Side-chain replacements in a nanobody against a bacterial nucleotidyltransferase domain protein

The target was a bacterial polymerase beta nucleotidyltransferase domain-containing protein.

Target sequence: MAQRPRALHLEAARQRLEEREQTVLNRNAKLQQQANEEANAMVALIARNYNPRRIYQWGSLLRPGAFKPYSDIDIAIEGVTDAERFFGLLGEVQTLSRFPLDIVQLEKIAPEYADDIRRHGKIVYERE

Starting nanobody, numbered sequentially along the chain: QVQLVESGGGLVQAGGSLRLSCAASGSTSGLSQYGWYRQAPGKERELVAAIFAGYEQTYYADSVKGRFTISRDNAKNTVYLQMNSLKPEDTAVYYCAALNLPTGKSYWGQGTQVTVSS

The two are predicted to dock like this:
């Protein structure tokens, strides 16, 4: 027990670290809730105004606790291939989010990447 | 009324670089975003890059990520496309476009030819 004073000092340092970690976890959870609300608004806007065939989400927003301040909102769109309409779509969704956006046309990206999104992404909108 | 004038196109060897410029004039204060399109013979027009007013966010087509950079000089009302590591498949007419998002009105330049030889 020769290290009791040192152990108490280390415990205080550990507690301060744990408090900082909890503050970060709480902030990230609030950011993820906000990002989910913004992503839902984007999906609704795209579905309403651009008649997509499908919309997918992927990435950290799908995993509880994985979304960080530097994380993207990741959206893939199938069925909006016209360049001018896509340009307009990008502009509209940018107004809905303060997070970085990664928005792709599934028809215009590398086939392996598109296949990965189709297999592992979550369908959040599908045209009937 | 908005006018867009592109410059900086030309002939370049594969692996080379070009910088395109798009000067905007007229009633530019309402413009919310700028983009560069390209169209090669026999192909559909493609959105290559875009820059948005708010957070200065950008978009790049997958085929140009890491090679092309879009930027904006608001004092000059000018948008740039820096094109590095050019490939023959980058050969196209490049068009500047601008959009007033609230009104939906778009404006287009006349285009500038970029030719990349192998």
């Amino acid at each position: 027990m020769a290290q009791r004073p040192r152990a108490l000092h280390l415990e205080a340092a550990r507690q301060r670290l744990e408090e900082r970690e909890q503050t970060v976890l709480n902030r990230n959870a609030k950011l993820q809730q906000q990002a989910n609300e913004e992503a839902n608004a984007m999906v609704a806007l795209i579905a309403r105004n651009y008649n997509p065939r499908r919309i997918y989400q992927w990435g950290s927003l799908l995993r509880p606790g994985a979304f960080k301040p530097y994380s993207d909102i990741d959206i893939a769109i199938e069925g909006v291939t016209d360049a001018e309409r896509f340009f307009g779509l990008l502009g509209e969704v940018q107004t809905l989010s303060r997070f970085p956006l990664d928005i792709v046309q599934l028809e215009k990206i590398a086939p392996e990447y598109a296949d990965d999104i189709r297999r592992h992404g979550k369908i959040v909108y599908e045209r009937e | 009324q908005v006018q867009l004038v592109e410059s900086g196109g030309g002939l370049v060897q594969a692996g080379g670089s070009l910088r395109l410029s798009c000067a905007a004039s007229g009633s530019t204060s309402g413009l919310s975003q700028y983009g560069w399109y390209r169209q090669a013979p026999g192909k559909e027009r493609e959105l290559v890059a875009a820059i948005f007013a708010g957070y200065e966010q950008t978009y790049y087509a997958d085929s140009v990520k890491g090679r092309f950079t879009i930027s904006r000089d608001n004092a000059k009302n000018t948008v740039y496309l820096q094109m590095n590591s050019l490939k023959p498949e980058d050969t196209a007419v490049y068009y500047c476009a601008a959009l007033n998002l609230p009104t939906g009105k778009s404006y287009w330049g006349q285009g500038t030819q970029v030719t990349v030889s192998s």

All structures and outcomes described here were computed, and none was measured.

The first variant, Gln33Arg, ranked far lower than the starting design. Gln33, in the binder's CDR1, had rested against target Phe87 and hydrogen-bonded to its backbone. With arginine, the nanobody could not be placed reliably on the target. The longer, charged side chain probably could not reproduce that close fit.

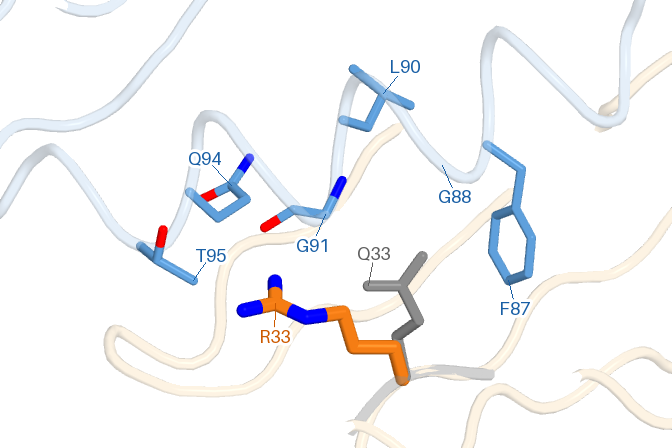
Gln33Arg overlaid on the earlier pose near target Phe87, Leu90 and Gly91, with the old side chain gray, the new one orange and target residues blue. In every panel, a dashed line is a polar contact in that particular model; the description keeps to bonds found in a majority of the models.

Predicted affinity was also much lower with Leu101Val, in CDR3. The binder's leucine had lain against the target helix at Gly91 and Glu92, whereas the variant gave no dependable model of the complex. Valine is shorter and may have failed to reach the shallow surface that a glycine leaves on a helix.

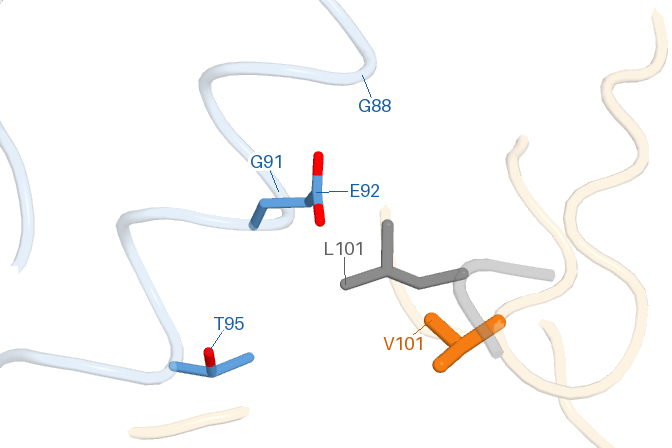
Leu101Val beside target Gly88, Gly91, Glu92 and Thr95.

With Phe52Asn, in CDR2, computed binding went down sharply. The binder's ring had covered target Leu90, Gly91 and Gln94, and without it the binding mode became uncertain. A small polar amide was presumably a poor substitute for a broad nonpolar face.

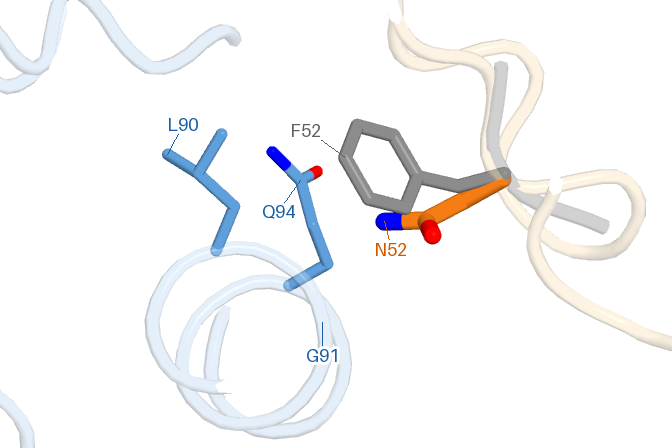
Phe52Asn superimposed on the earlier pose, with target Leu90, Gly91 and Gln94.

Phe52Ser was predicted to be strongly deleterious. Serine offered even less surface to target Leu90, Gly91 and Gln94, and again no trustworthy complex emerged. The two replacements suggested a need for bulk or nonpolar character here, without distinguishing between them.

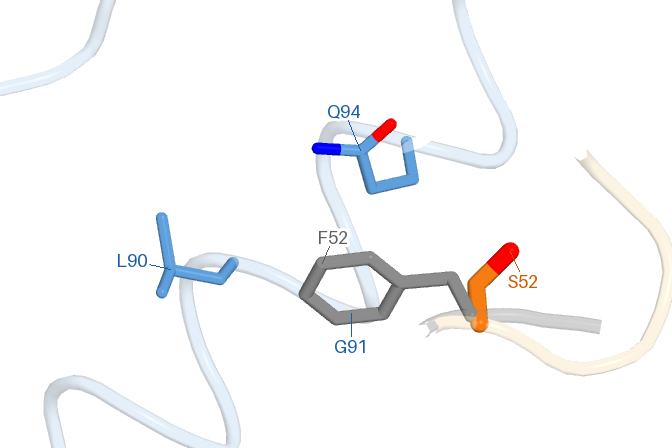
Phe52Ser laid onto the earlier pose beside target Leu90, Gly91 and Gln94.

The CDR1 replacement Gly35Phe ranked far below the starting design. Binder Gly35 had only grazed target Phe87, and the variant had no well-defined placement. A glycine with little contact can still matter by leaving room, and the added ring may have occupied space needed by the target's own.

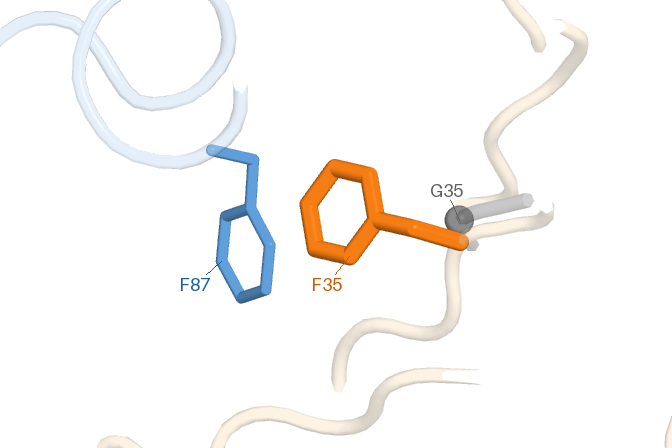
Gly35Phe next to target Phe87.

At the neighboring position, Tyr34Asn gave much lower predicted affinity. Binder Tyr34 had made only marginal contact with target Phe87, and the variant could not be modelled confidently in complex, so direct contacts did not explain the loss. The tyrosine may have supported the nanobody's own loops.

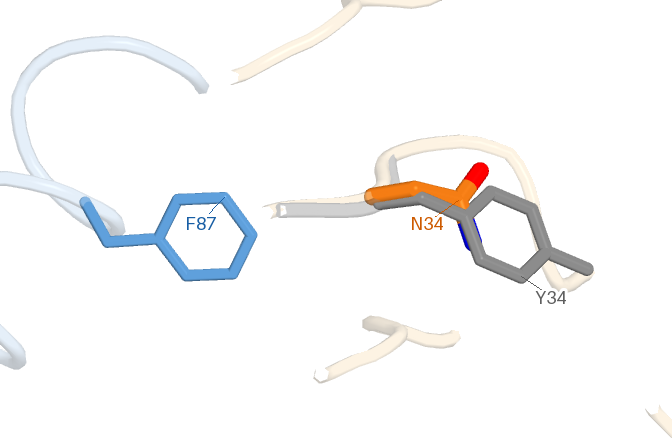
Tyr34Asn overlaid on the earlier pose near target Phe87.

Tyr55Asn, in CDR2, ranked higher than the starting design. The tyrosine had leaned on target Arg98, while the asparagine instead formed a hydrogen bond with target Gln94. A compact amide may have suited this polar end of the helix better than a large ring. The replacement was carried forward, and this variant became the running best.

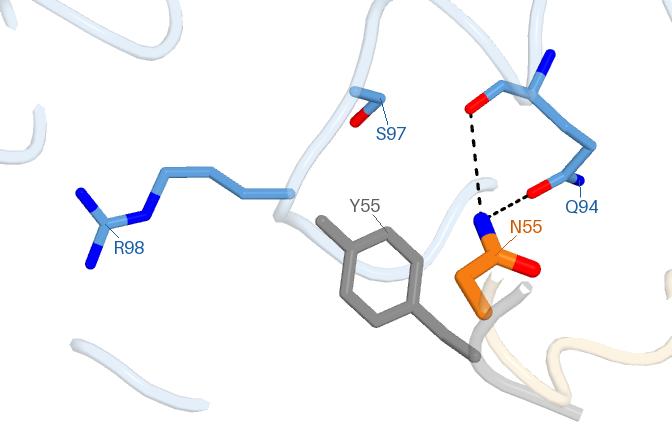
Tyr55Asn with target Gln94, Ser97 and Arg98.

When Gln33Val was added to the running best, computed binding fell steeply. The binder's valine still touched target Phe87, but it had no side-chain amide to maintain the hydrogen bond to that residue's backbone. Taken with the arginine result, this suggested that the position needed a hydrogen-bonding group of about glutamine's reach.

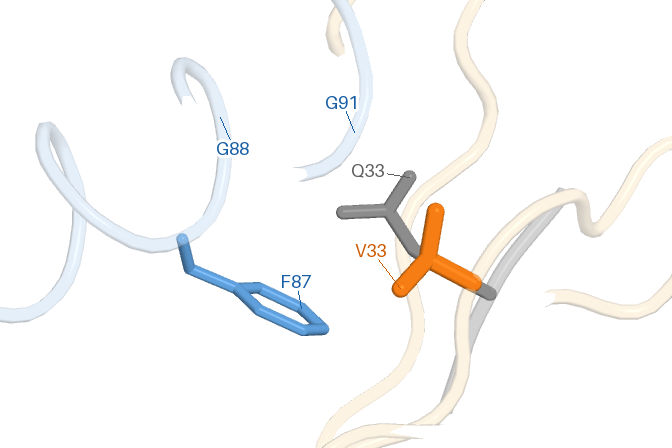
Gln33Val against target Phe87, Gly88 and Gly91.

Phe52Asn, now tried alongside Asn55, ranked far lower than the running best. Both the old ring and the new amide contacted target Gln94. Elsewhere, binder Gln57 gained a hydrogen bond to the backbone of target Ser97, while binder Gln33 lost its bond to the backbone of target Phe87. Removing the ring may have shifted the nanobody on the helix.

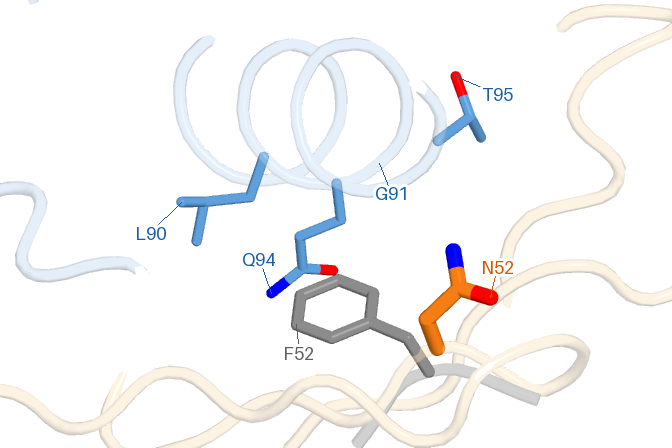
Phe52Asn near target Leu90, Gly91, Gln94 and Thr95.

Computed binding went up with Gln57Arg, in CDR2. In the running best, the glutamine had rested against target Gln94 and Pro100. Arginine hydrogen-bonded to target Gln94 and to the backbone of Ser97, Arg98 and Phe99, and it also lay against Arg98. Its guanidinium group can donate hydrogen bonds in several directions, which probably suited the carbonyls of this target loop despite the nearby positive charge. Tyr55Asn/Gln57Arg became the running best.

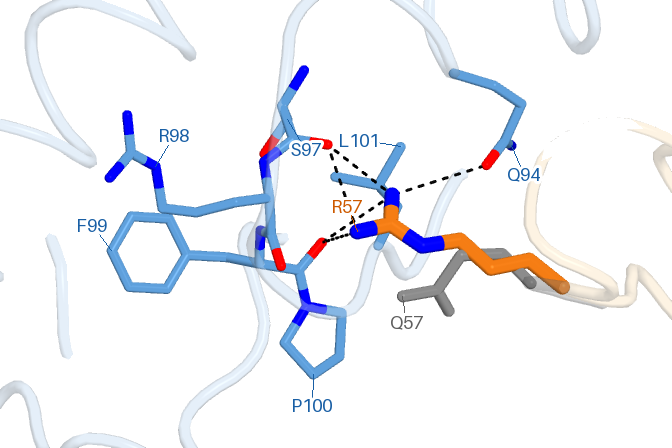
Gln57Arg with target Gln94, Ser97, Arg98, Phe99 and Pro100.

On this background, Leu99Ala in CDR3 was predicted to be deleterious. The binder's leucine had packed against target Phe87, which alanine scarcely reached. Binder Glu44 gained a salt bridge with target Lys108, and binder Asn55 and Arg57 gained hydrogen bonds to target Gln94 and its backbone, respectively. These additions apparently did not make up for the lost nonpolar contact.

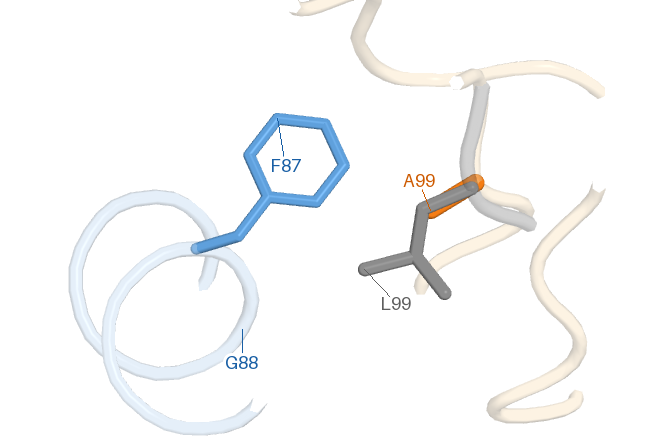
Leu99Ala beside target Phe87 and Gly88.

Arg57Ile lowered predicted affinity greatly. An isoleucine side chain could supply none of the hydrogen bonds that arginine had made to target Gln94 and the backbone from Ser97 to Phe99, and no reliable bound arrangement was found. This supported the view that the loop favored a long hydrogen-bond donor.

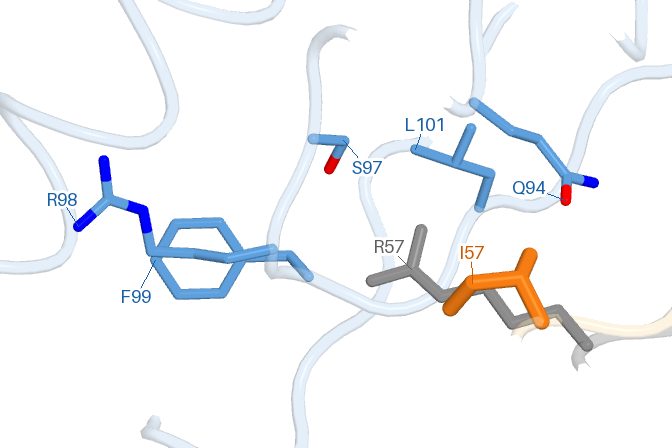
Arg57Ile facing target Gln94, Ser97, Arg98 and Phe99.

The variant with Leu99Ile ranked far lower than the running best. Isoleucine contacted target Phe87 as leucine had, and binder Tyr37 gained a hydrogen bond to the backbone of target Ala83, so the contacts left the loss unexplained. Together with the alanine result, it suggested that leucine's particular shape mattered as well as its hydrophobicity.

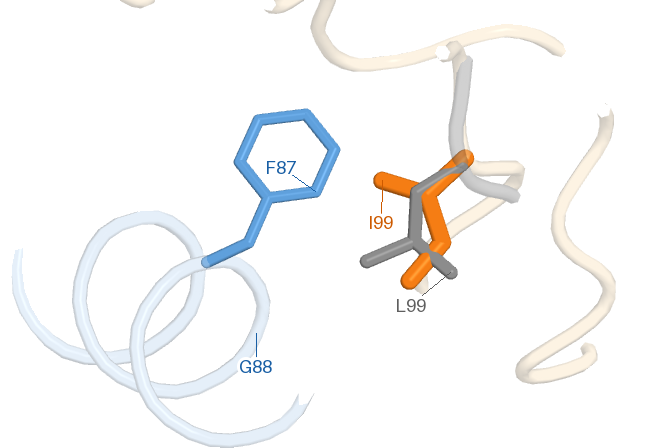
Leu99Ile near target Phe87 and Gly88.

Ala50Asp, in CDR2, was predicted to be highly deleterious. The binder's alanine had set its methyl group against target Phe87, and with aspartate the complex could not be predicted with confidence. Burying a carboxylate beside an aromatic ring strips it of water without providing a charged partner, a likely cause of the loss.

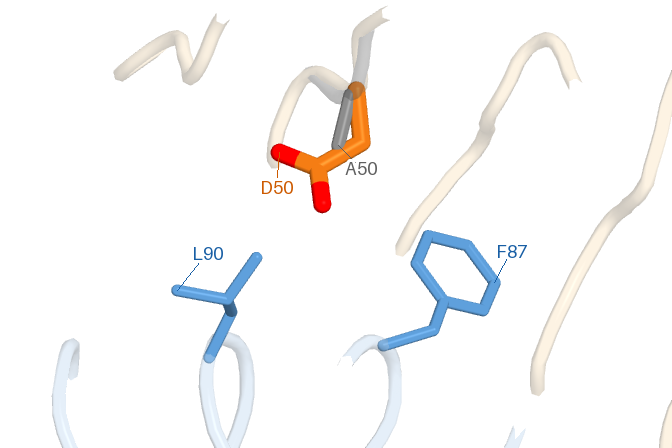
Ala50Asp superimposed on the earlier pose, with target Phe87 and Leu90.

Ser106Thr, in CDR3, was predicted to be roughly neutral. The serine had only brushed target Glu84, and threonine made no persistent contact with the target. This peripheral position appeared to tolerate an extra methyl group without benefiting from it, and the running best kept its serine.

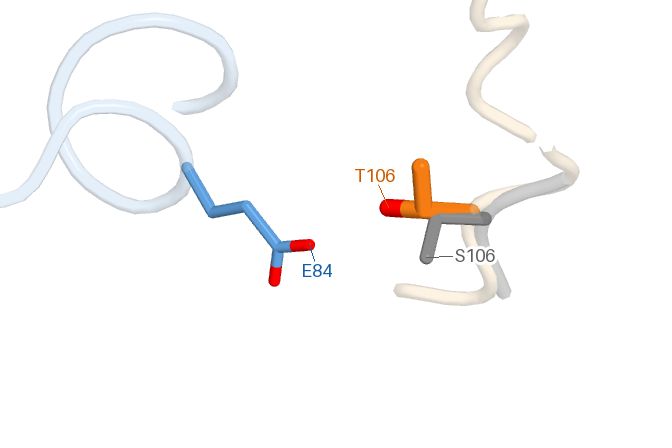
Ser106Thr near target Glu84.

Introduced into Tyr55Asn/Gln57Arg, Phe52Asn again gave far lower predicted affinity. The ring had covered target Leu90, Gly91 and Gln94, but asparagine only skimmed Gly91, Gln94 and Thr95. Binder Gln33 moved its hydrogen bond from the backbone of target Phe87 to that of Gly91. Binder Tyr37 and Asn55 gained bonds to the target backbone at Ala83 and Gln94, respectively. New polar contacts again seemed unable to replace close nonpolar packing.

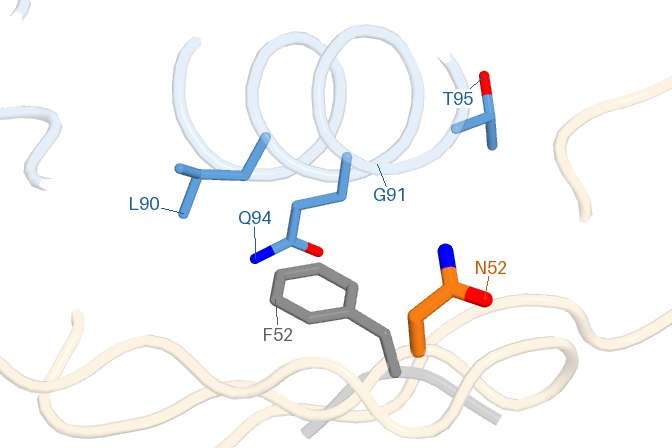
Phe52Asn alongside target Leu90, Gly91, Gln94 and Thr95.

Gly35Leu sent computed binding far down. Where the binder's glycine had made only glancing contact with target Phe87, leucine yielded no convincing complex. Its resemblance to the phenylalanine result pointed to bulk as the difficulty, whether aromatic or aliphatic.

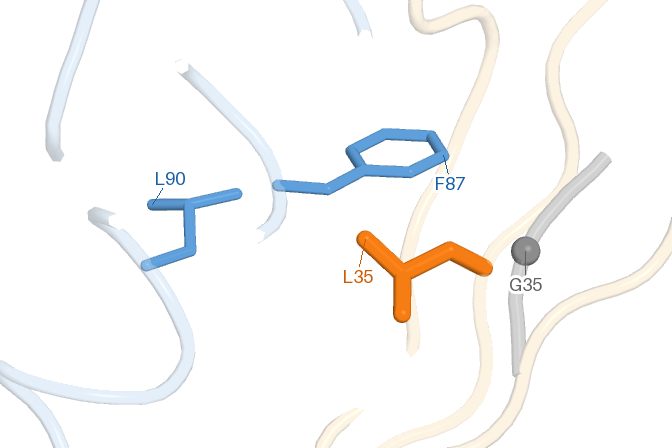
Gly35Leu with target Phe87 and Leu90.

Gly35Ala also ranked far below the running best. The new methyl group packed against target Phe87, but binder Leu47 and Ala50 lost their contacts with that residue, and binder Arg57 lost its hydrogen bond to the backbone of target Arg98. Binder Tyr37 and Asn55 gained hydrogen bonds to the target's Ala83 backbone and Gln94, respectively, and binder Glu44 formed a salt bridge with target Lys108. Despite these gains, even a methyl group seemed enough to unseat Phe87 from its pocket.

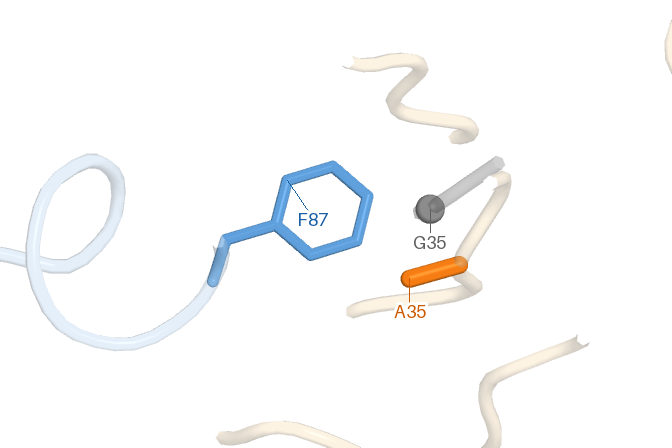
Gly35Ala against target Phe87.

The best design overall was Tyr55Asn/Gln57Arg, which ranked far higher than the starting nanobody.

Final sequence: QVQLVESGGGLVQAGGSLRLSCAASGSTSGLSQYGWYRQAPGKERELVAAIFAGNERTYYADSVKGRFTISRDNAKNTVYLQMNSLKPEDTAVYYCAALNLPTGKSYWGQGTQVTVSS

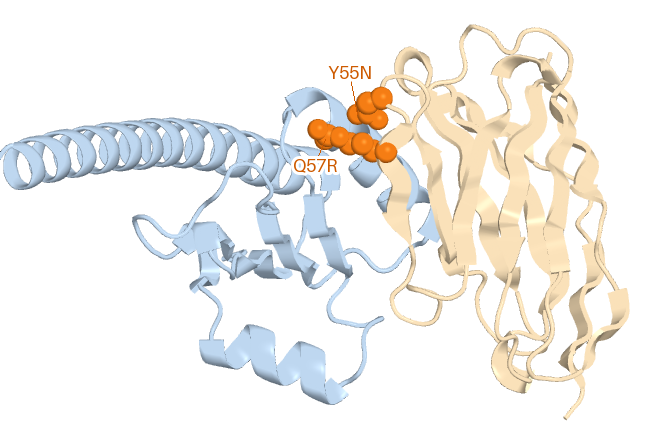
The whole final complex, with the target pale blue, the binder pale orange and the side chains changed by Tyr55Asn/Gln57Arg shown as orange spheres.

The predictions favored a binder that enclosed target Phe87 in a closely fitted pocket. Binder Tyr37, Leu47, Ala50 and Leu99 lined it, Gly35 apparently left room for the ring, and Gln33 added a hydrogen bond to the target backbone. Large, mostly nonpolar side chains covered the rest of the helix: binder Phe52 on target Leu90, Gly91 and Gln94, binder Leu101 on target Gly91 and Glu92, binder Tyr59 on target Phe86 and Leu90, and binder Trp108 on target Glu84. Binder Asp62 also touched target Ile109, and binder Lys65 formed a salt bridge with target Asp102. The roles of binder positions 37, 47, 59, 62, 65 and 108 rested on modelled contacts alone, since none was replaced.

Where the helix gave way to a loop, the predictions favored polar side chains. Arginine at binder position 57 reached target Gln94 and the backbone from Ser97 to Phe99. Asparagine was preferred to tyrosine at position 55, although its hydrogen bond to target Gln94 did not persist in the final model. The changes to avoid in the binder, on these predictions, were added bulk at 35, a carboxylate at 50, small polar residues at 34 or 52, shorter or beta-branched substitutes for the leucines at 99 and 101, arginine or valine at 33, and isoleucine at 57.